The target was a TerD family protein from Betaproteobacteria.

Target sequence: MENLARGQRLPLSNIIAGNTVRVGLHGQGLNLDFACFGLDAQGKLSDERYMIFFNQVMSPCGGISLAGVANDLHSFQFELANIPQTIDRIVITTSIDGPGIMSQLQSGYLLLLDHATEKARFAFSGADFNAEKAVMLAEFYRKDGLWRFMTIGQGFNGGLDALVTHFGGSLAEPAPAPAPAPAPAPAPAPA

Starting minibinder: RYVDLAEYEPKLILAMRSAEGDGYVLLFEFRNEEKFARVFIRILITDEGKIELINATYEKRKRLQ

Computed backbone of the complex, before any changes:
């Protein structure tokens, strides 16, 4: 088991034996959402199907999936051999769901798992941040055709919208007027 | 079917061209005193310029507090 420092880079083969990686995520003291973004070589979300979160739990290739929540650990699974060459980076992010700012986080961590075995850990806390409401925590990236891992910890003062804008997933052309925000009547309901 | 949206503060989180055809994918966030919901919408723009809704999914969370 290895403790990763912020900004640390390493070949993924140093910690994971095969092509299957699981990432576990936890935060205490704030309600955190987690999402993964598969990005092209220009660092942009060019294919919206590569935003993996509650509303979209699996990438088209099957290589990025939301595995769920167990014992307060949010998990994503990566089948890296399935990731197409059009995806150059996979960024793991968090954003605050509800009130608060990242400096109020009591504790948090990101785990790299080889099946059920914890191989590496990146710990973070409110001491690492100020008024940020979203963070790029870490990423998988390609170098010379091989996957590497890097911890990041870069914060954004906006929430999930700021992350999406950073990756180029906001409106790049005039919004069509015809998408007036009609609310479907039945929505959400109880609990 | 339509709700008076003057009571909600809609926020556009994502708007992108669809990777699966001629259309768009939109993620909206709606908030009121009790709820915080996200609606993920896929639309198609036909050859005639008509907008067709492909699907819409709702995010329901226990942590909307």
């Amino acid at each position: 088991m290895e403790n990763l420092a912020r900004g640390q880079r390493l070949p993924l083969s140093n910690i994971i034996a095969g092509n299957t990686v699981r990432v576990g995520l936890h935060g205490q003291g704030l309600n955190l959402d987690f999402a993964c973004f598969g990005l092209d070589a220009q660092g942009k979300l060019s294919d919206e199907r590569y935003m993996i979160f509650f509303n979209q739990v699996m990438s088209p290739c099957g290589g990025i999936s939301l595995a769920g929540v167990a014992n307060d650990l949010h998990s994503f699974q990566f089948e890296l051999a399935n990731i197409p060459q059009t995806i150059d980076r996979i960024v793991i992010t968090t954003s605050i769901d509800g009130p608060g700012i990242m400096s109020q986080l009591q504790s948090g961590y990101l785990l790299l798992l080889d099946h059920a075995t914890e191989k590496a850990r990146f710990a973070f806390s409110g001491a690492d941040f100020n008024a940020e409401k979203a963070v790029m925590l870490a990423e998988f990236y390609r170098k010379d055709g091989l996957w590497r891992f890097m911890t990041i910890g870069q914060g954004f003062n906006g929430g999930l919208d700021a992350l999406v804008t950073h990756f180029g997933g906001s409106l790049a052309e005039p919004a069509p007027a015809p998408a007036p925000a009609p609310a479907p009547a039945p929505a959400p309901a109880p609990a | 079917r339509y709700v008076d949206l003057a009571e909600y503060e809609p926020k556009l989180i994502l708007a992108m061209r669809s990777a699966e055809g001629d259309g768009y994918v939109l993620l909206f966030e709606f908030r009121n005193e009790e709820k915080f919901a996200r609606v993920f919408i896929r639309i198609l723009i036909t050859d005639e310029g008509k907008i067709e809704l492909i699907n819409a999914t709702y995010e329901k969370r226990k942590r909307l507090q």

All structures and binding changes here were computational predictions, and none was confirmed by measurement.

The first mutant was p.Val39Leu, in the binder's third strand, where valine had no steady contact with the target. It was predicted to bind better and became the working design. Leucine only grazed target Phe54 and Ala185, but the pose shifted, bringing binder Leu27 and Phe40 against target Phe54 and binder Arg38 against target Phe53. Any benefit probably came indirectly, through that repacking.

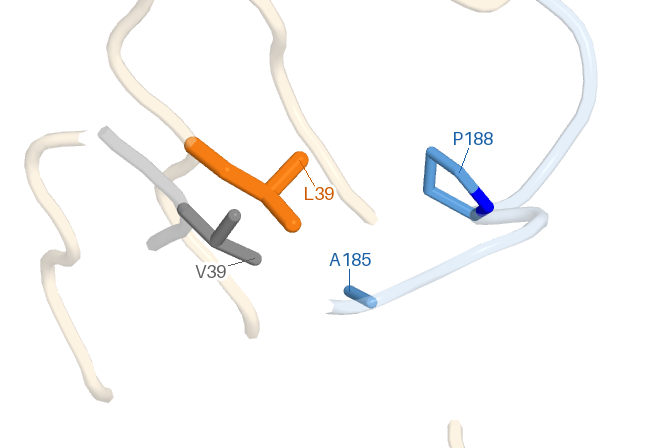
Binder p.Val39Leu near target Ala185 and Pro188, with the old side chain gray, the new one orange and target residues blue. Dashes in these pictures mark polar contacts in a single prediction; some don't hold up in repeat predictions, and the text doesn't count them.

Next came p.Phe28Leu with p.Arg61Asn. Phe28, in the second strand, had no lasting target contact, while the loop residue Arg61 formed salt bridges with target Asp33 and Asp97. Versus the working design, this was the weaker predicted binder and was dropped. Leu28 made no contact either, and Asn61 merely brushed target Asp97. Losing a positive charge beside two carboxylates was a plausible cause, though the mutations were not separated.

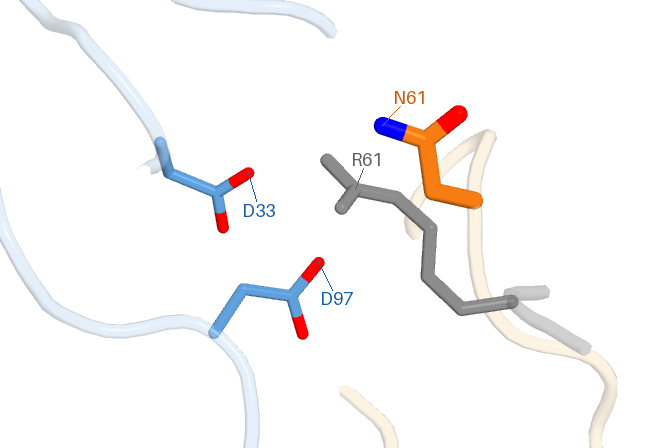
Binder p.Arg61Asn with target Asp33 and Asp97.

The pair p.Arg31Tyr and p.Phe36Asn replaced a second-strand arginine that grazed target Gly98 and a third-strand phenylalanine that lay against target Asp97. Predicted affinity rose sharply, and both were kept. Neither new residue held a target contact, but the binder resettled, with its Leu14 against target Glu48 and its Leu27 against target Met51 and Phe53. Removing a greasy ring from beside a carboxylate may have helped, but neither mutation could be credited alone.

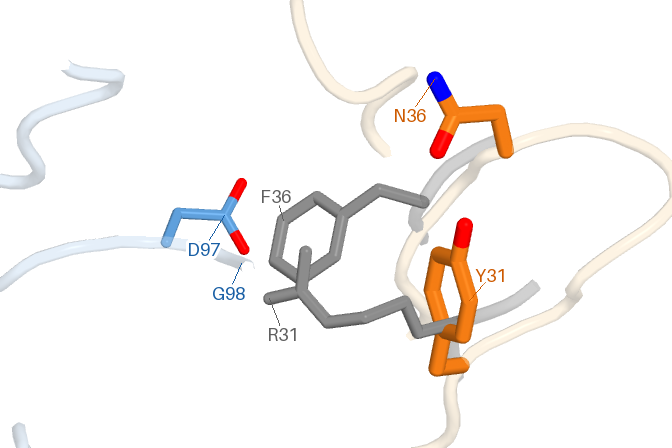
Binder p.Phe36Asn and p.Arg31Tyr with target Asp97 and Gly98.

Two central strand positions changed in p.Leu27Met with p.Phe40Glu. Leu27 had rested on target Met51 and Phe53, and Phe40 on target Phe53, Phe54, Asn55 and Leu160. The modelled complex formed far less readily, so the pair was discarded. Met27 retained only target Phe53, while Glu40 touched target Phe54 and made a backbone hydrogen bond to target Asn55. Burying a carboxylate against aromatic rings was likely costly, although the methionine could have contributed.

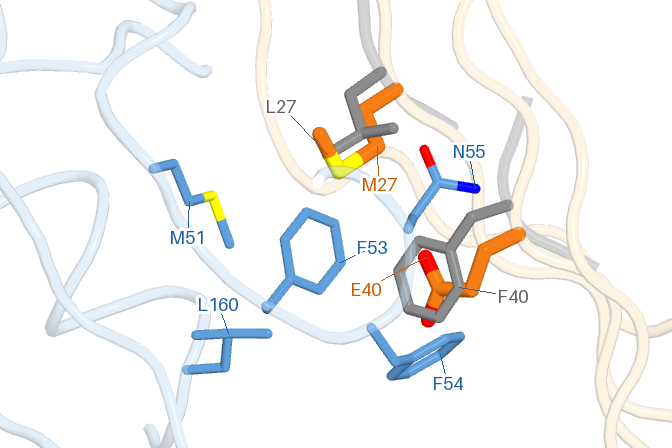
Binder p.Phe40Glu and p.Leu27Met with target Met51, Phe53, Phe54, Asn55 and Leu160.

Another mutant combined p.Ala15Ile and p.Arg61Asp. Ala15, in the first strand, shared a backbone hydrogen bond with target Gly169, and Arg61 now lay on target Asp97 and Gly98, forming a salt bridge to the former. The variant was predicted to bind about equally and was not adopted. Ile15 kept the backbone bond and added packing on target Ser170. Asp61 lost contact, but binder Lys62 gained a salt bridge to target Asp33, so these gains may have offset the missing arginine.

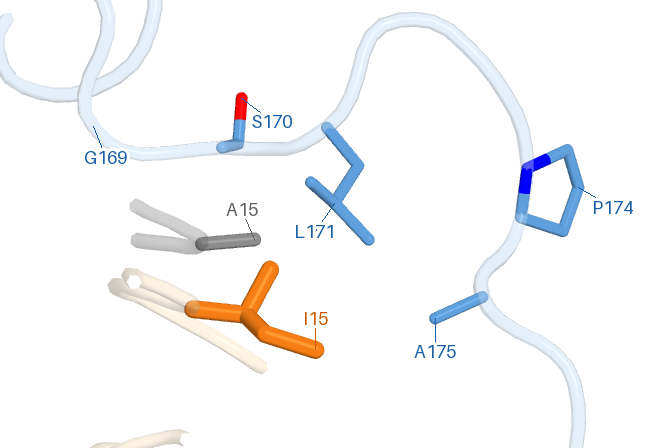
Binder p.Ala15Ile with target Gly169, Ser170, Leu171, Pro174 and Ala175.

The loop mutation p.Asp22Asn was paired with the reversion p.Leu39Val, both at positions then without steady target contacts. This was probably an equally good binder in the prediction, and the working design stayed. Neither replacement engaged the target, suggesting that the earlier advantage of Leu39 depended on its context.

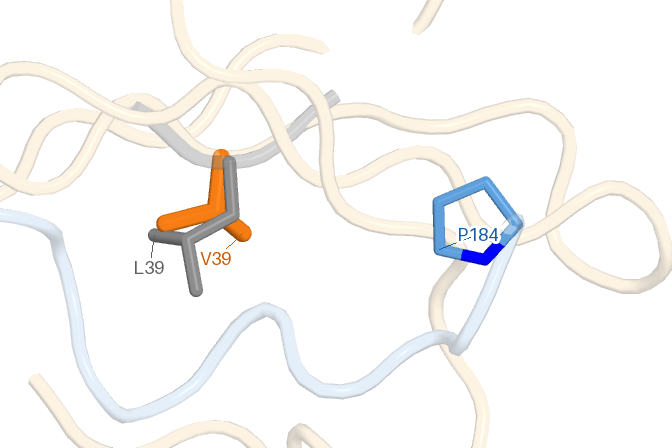
Binder p.Leu39Val near target Pro184.

With p.Leu26Phe and p.Lys35Gln, a second-strand residue and a loop residue changed, neither previously in firm contact with the target. Predicted affinity stayed flat, and neither was retained. Gln35 remained uninvolved, while Phe26 reached Pro178 in the target's proline- and alanine-rich tail. That tail was probably too flexible to offer much of a foothold.

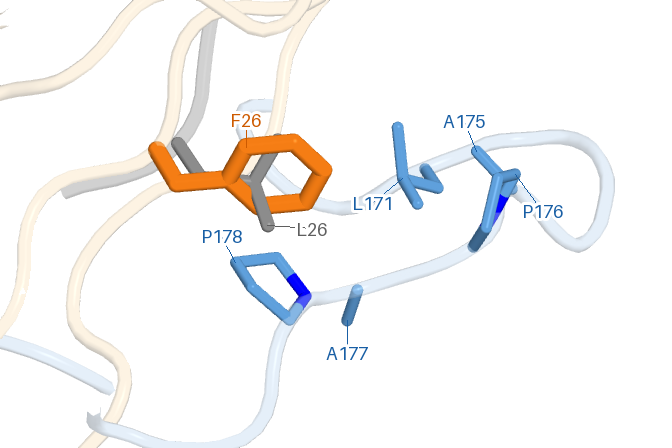
Binder p.Leu26Phe with target Leu171, Ala175, Pro176, Ala177 and Pro178.

Near the binder's C-terminus, p.Leu64Tyr replaced a leucine lying across target Gly29, Leu30 and Asn31. The complex was predicted to form as readily as before, so leucine stayed. Tyrosine kept those contacts and added a hydrogen bond to the backbone of target Leu30. At such a peripheral site, that bond may simply have replaced one to water.

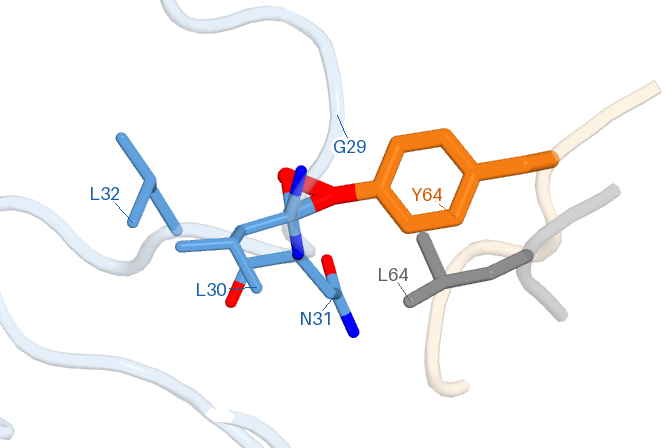
Binder p.Leu64Tyr with target Gly29, Leu30, Asn31 and Leu32.

Two conservative loop mutations followed, p.Leu5Ile and p.Lys62Arg. Leu5 had no regular target partner, and Lys62 made a backbone hydrogen bond to target Asn31. Binding was predicted to be about the same, and both were set aside. Ile5 stayed out of the interface and Arg62 kept the bond, as might be expected for a main-chain interaction.

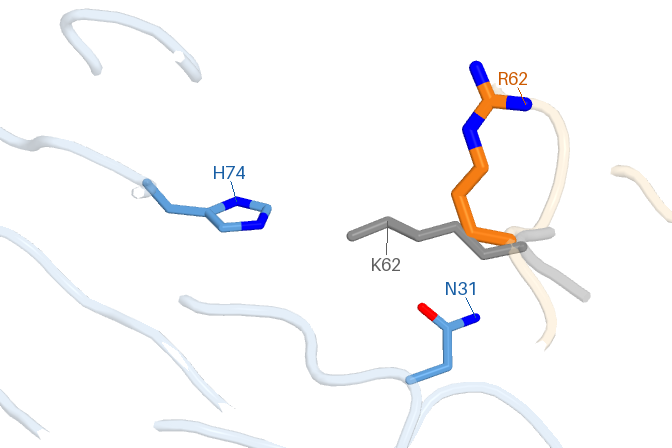
Binder p.Lys62Arg with target Asn31 and His74.

The next mutant carried p.Ile13Tyr and p.Tyr58Trp. Ile13, in the first strand, sat on Leu160 and Asp161 of a target helix, while fourth-strand Tyr58 had no steady contact. Against the working design it was the weaker predicted binder and was rejected. Tyr13 kept the same partners, and Trp58 reached Pro188 and Pro190 in the target's tail. The pose shifted, however, and binder Leu14 lost target Val164, so the added bulk may have disturbed packing on the helix.

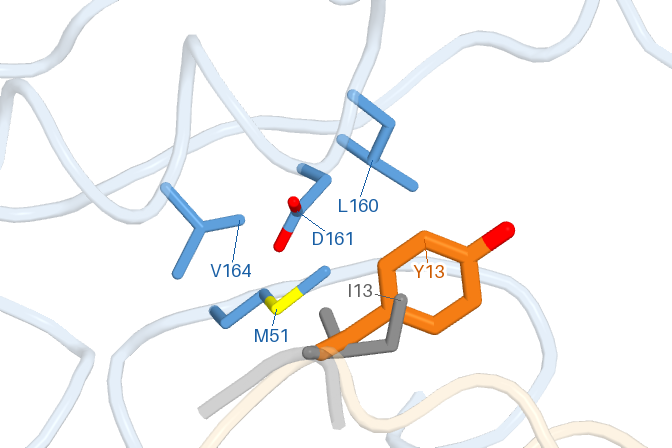
Binder p.Ile13Tyr with target Met51, Leu160, Asp161 and Val164.

In p.Leu14Tyr with p.Leu64Trp, two leucines became aromatic. First-strand Leu14 had contacted target Glu48 and Val164, and Leu64 the target's Gly29 to Asn31 loop. Predicted affinity fell steeply, and the working design stood. Tyr14 gained a hydrogen bond to target Glu48 and packing on target Met51, while Trp64 only skimmed its loop. Binder Ala15 lost its backbone bond to target Gly169, suggesting that the larger ring next door had levered the strand away, though the tryptophan might have shared the blame.

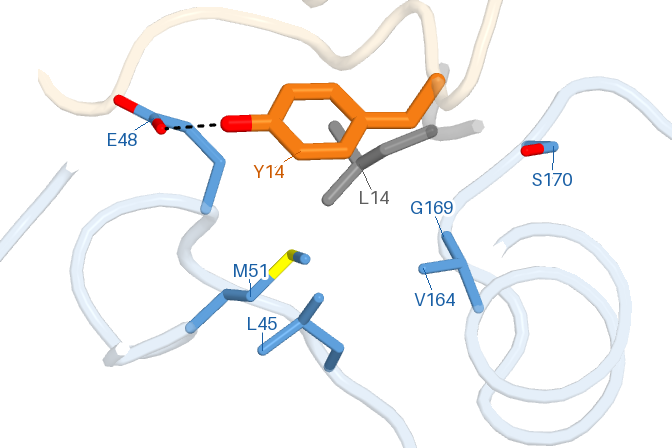
Binder p.Leu14Tyr with target Leu45, Glu48, Met51, Val164, Gly169 and Ser170.

Then p.Phe40Ile and p.Arg61Pro replaced the ring touching target Phe53, Phe54, Asn55 and Leu160 and the arginine paired with target Asp97. The modelled complex formed less readily, and neither mutation was carried forward. Ile40 reached only target Phe54 and Asn55, and Pro61 made just glancing contact with target Asn31 and Asp97. Reduced aromatic packing, the lost salt bridge or both could have been responsible.

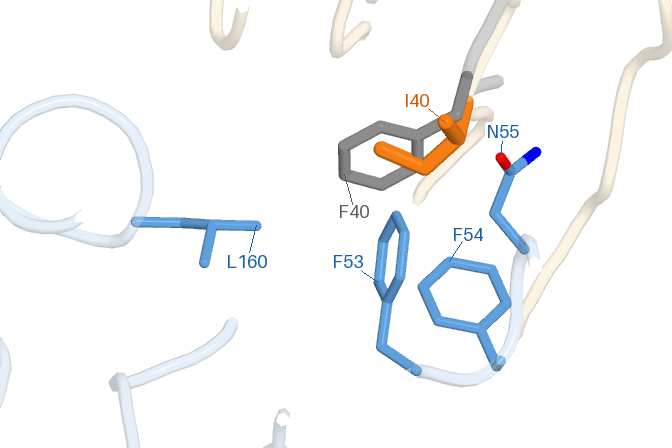
Binder p.Phe40Ile with target Phe53, Phe54, Asn55 and Leu160.

On its own, p.Leu64Asn put a small polar residue where leucine had covered target Gly29, Leu30 and Asn31. The variant was predicted to bind about equally, leaving the working design unchanged. Asparagine touched only target Leu30. Together with the tyrosine result, this implied that position 64 contributed little.

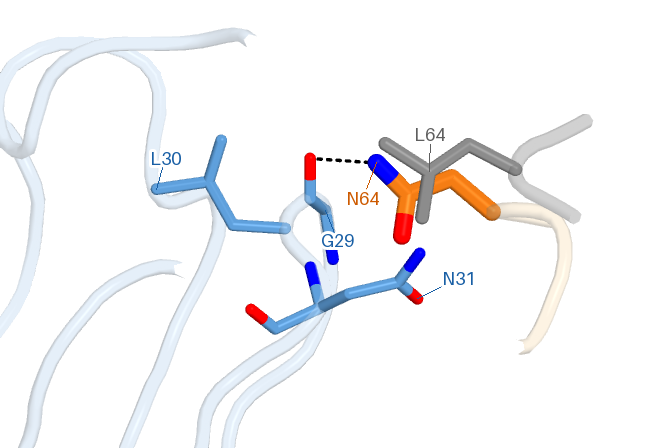
Binder p.Leu64Asn with target Gly29, Leu30 and Asn31.

The mutation p.Asp22Asn returned, this time with p.Glu59Arg. Asp22 had no steady target contact, whereas fourth-strand Glu59 rested on target Phe54 with its negative charge close to target Asp33. This was the stronger predicted binder and became the working design. Arg59 kept the Phe54 contact without forming a salt bridge, and Asn22 stayed clear of the target. Relief of charge repulsion was a likely explanation, although both mutations made the binder less negative and neither was tested alone.

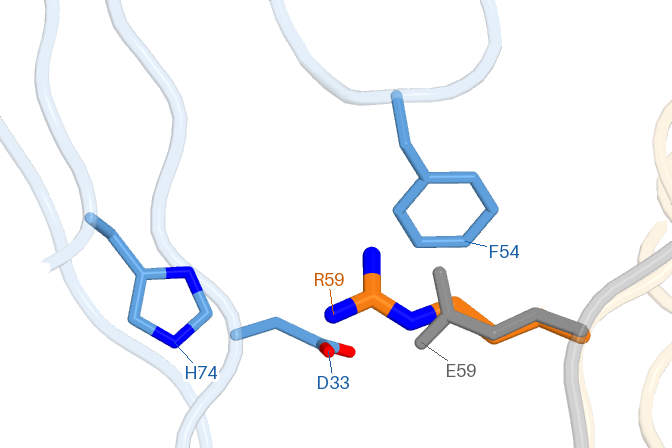
Binder p.Glu59Arg with target Asp33, Phe54 and His74.

In the first strand, p.Ile13Leu and p.Leu14Arg changed the residues lying on target Leu160 and Asp161 and on target Glu48 and Val164, respectively. Predicted affinity dropped sharply, and the pair was not kept. Leu13 lost target Leu160, while Arg14 touched target Val164 and Gly168 and hydrogen-bonded to the backbone of target Leu45. As with tyrosine at position 14, binder Ala15 lost its bond to target Gly169, again hinting that a longer side chain displaced the strand.

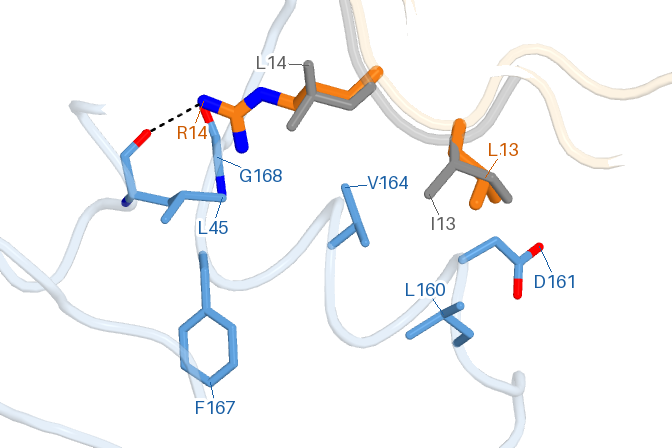
Binder p.Leu14Arg and p.Ile13Leu, with the old binder overlaid on the new pose, beside target Leu45, Leu160, Asp161, Val164, Phe167 and Gly168.

The single mutation p.Arg61Gln replaced the arginine that lay on target Asp97 and Gly98 and paired with the aspartate. The complex was predicted to form less readily, so arginine stayed. Glutamine hydrogen-bonded to target Asp97 and touched target Asn31, and binder Arg59 picked up a salt bridge to target Asp33. These apparently did not make up for the lost ion pair, although the aspartate mutant had shown that this loss could be tolerated in another setting.

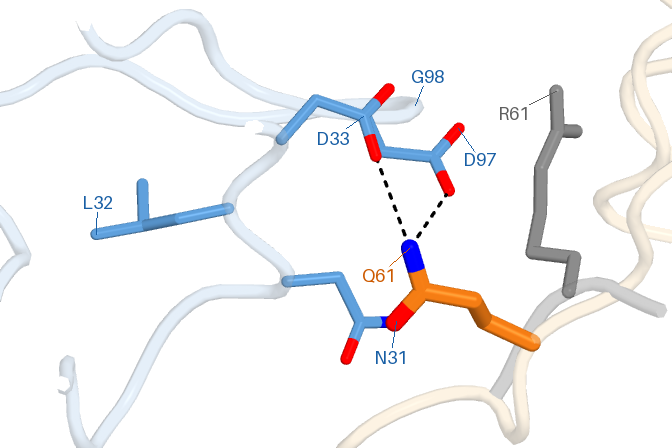
Binder p.Arg61Gln with target Asn31, Leu32, Asp33, Asp97 and Gly98.

The best design overall carried p.Asp22Asn, p.Arg31Tyr, p.Phe36Asn, p.Val39Leu and p.Glu59Arg. It was predicted to bind far better than the starting design, with a confidently modelled interface.

Final sequence: RYVDLAEYEPKLILAMRSAEGNGYVLLFEFYNEEKNARLFIRILITDEGKIELINATYRKRKRLQ

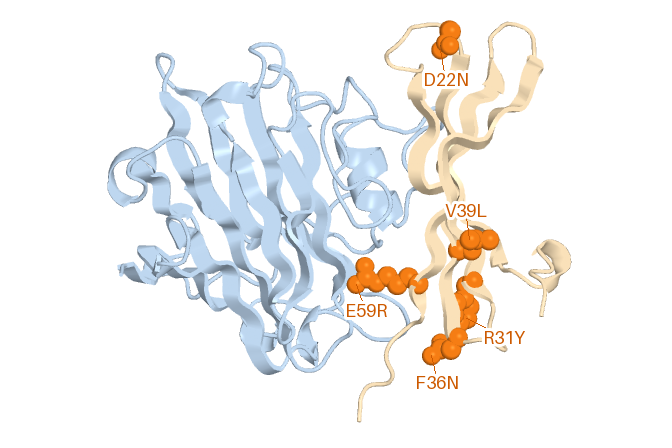
The final complex, with the target pale blue, the binder pale orange and side chains that differ from the start as orange spheres.

Taken together, the predictions favored a binder that served three areas of the target. Along the target's helix and neighboring loops, they favored compact aliphatic residues at binder positions 13 and 14, with Met16 on target Leu45 to Glu48 and the backbone bond from position 15 to target Gly169 intact. Over target Phe53 and Phe54, they favored hydrophobic cover from binder Leu27 and an aromatic Phe40. Around target Asp33 and Asp97, they favored positive charge, supplied by binder Arg38, Arg59 and Arg61.

The predictions argued against tyrosine or arginine at binder position 14, acidic or smaller residues at 40, and a carboxylate at 59, though all of this evidence came from paired mutations. Removing Arg61 without compensation was also disfavored, while extra contacts at position 64 or with the target's tail brought no predicted gain.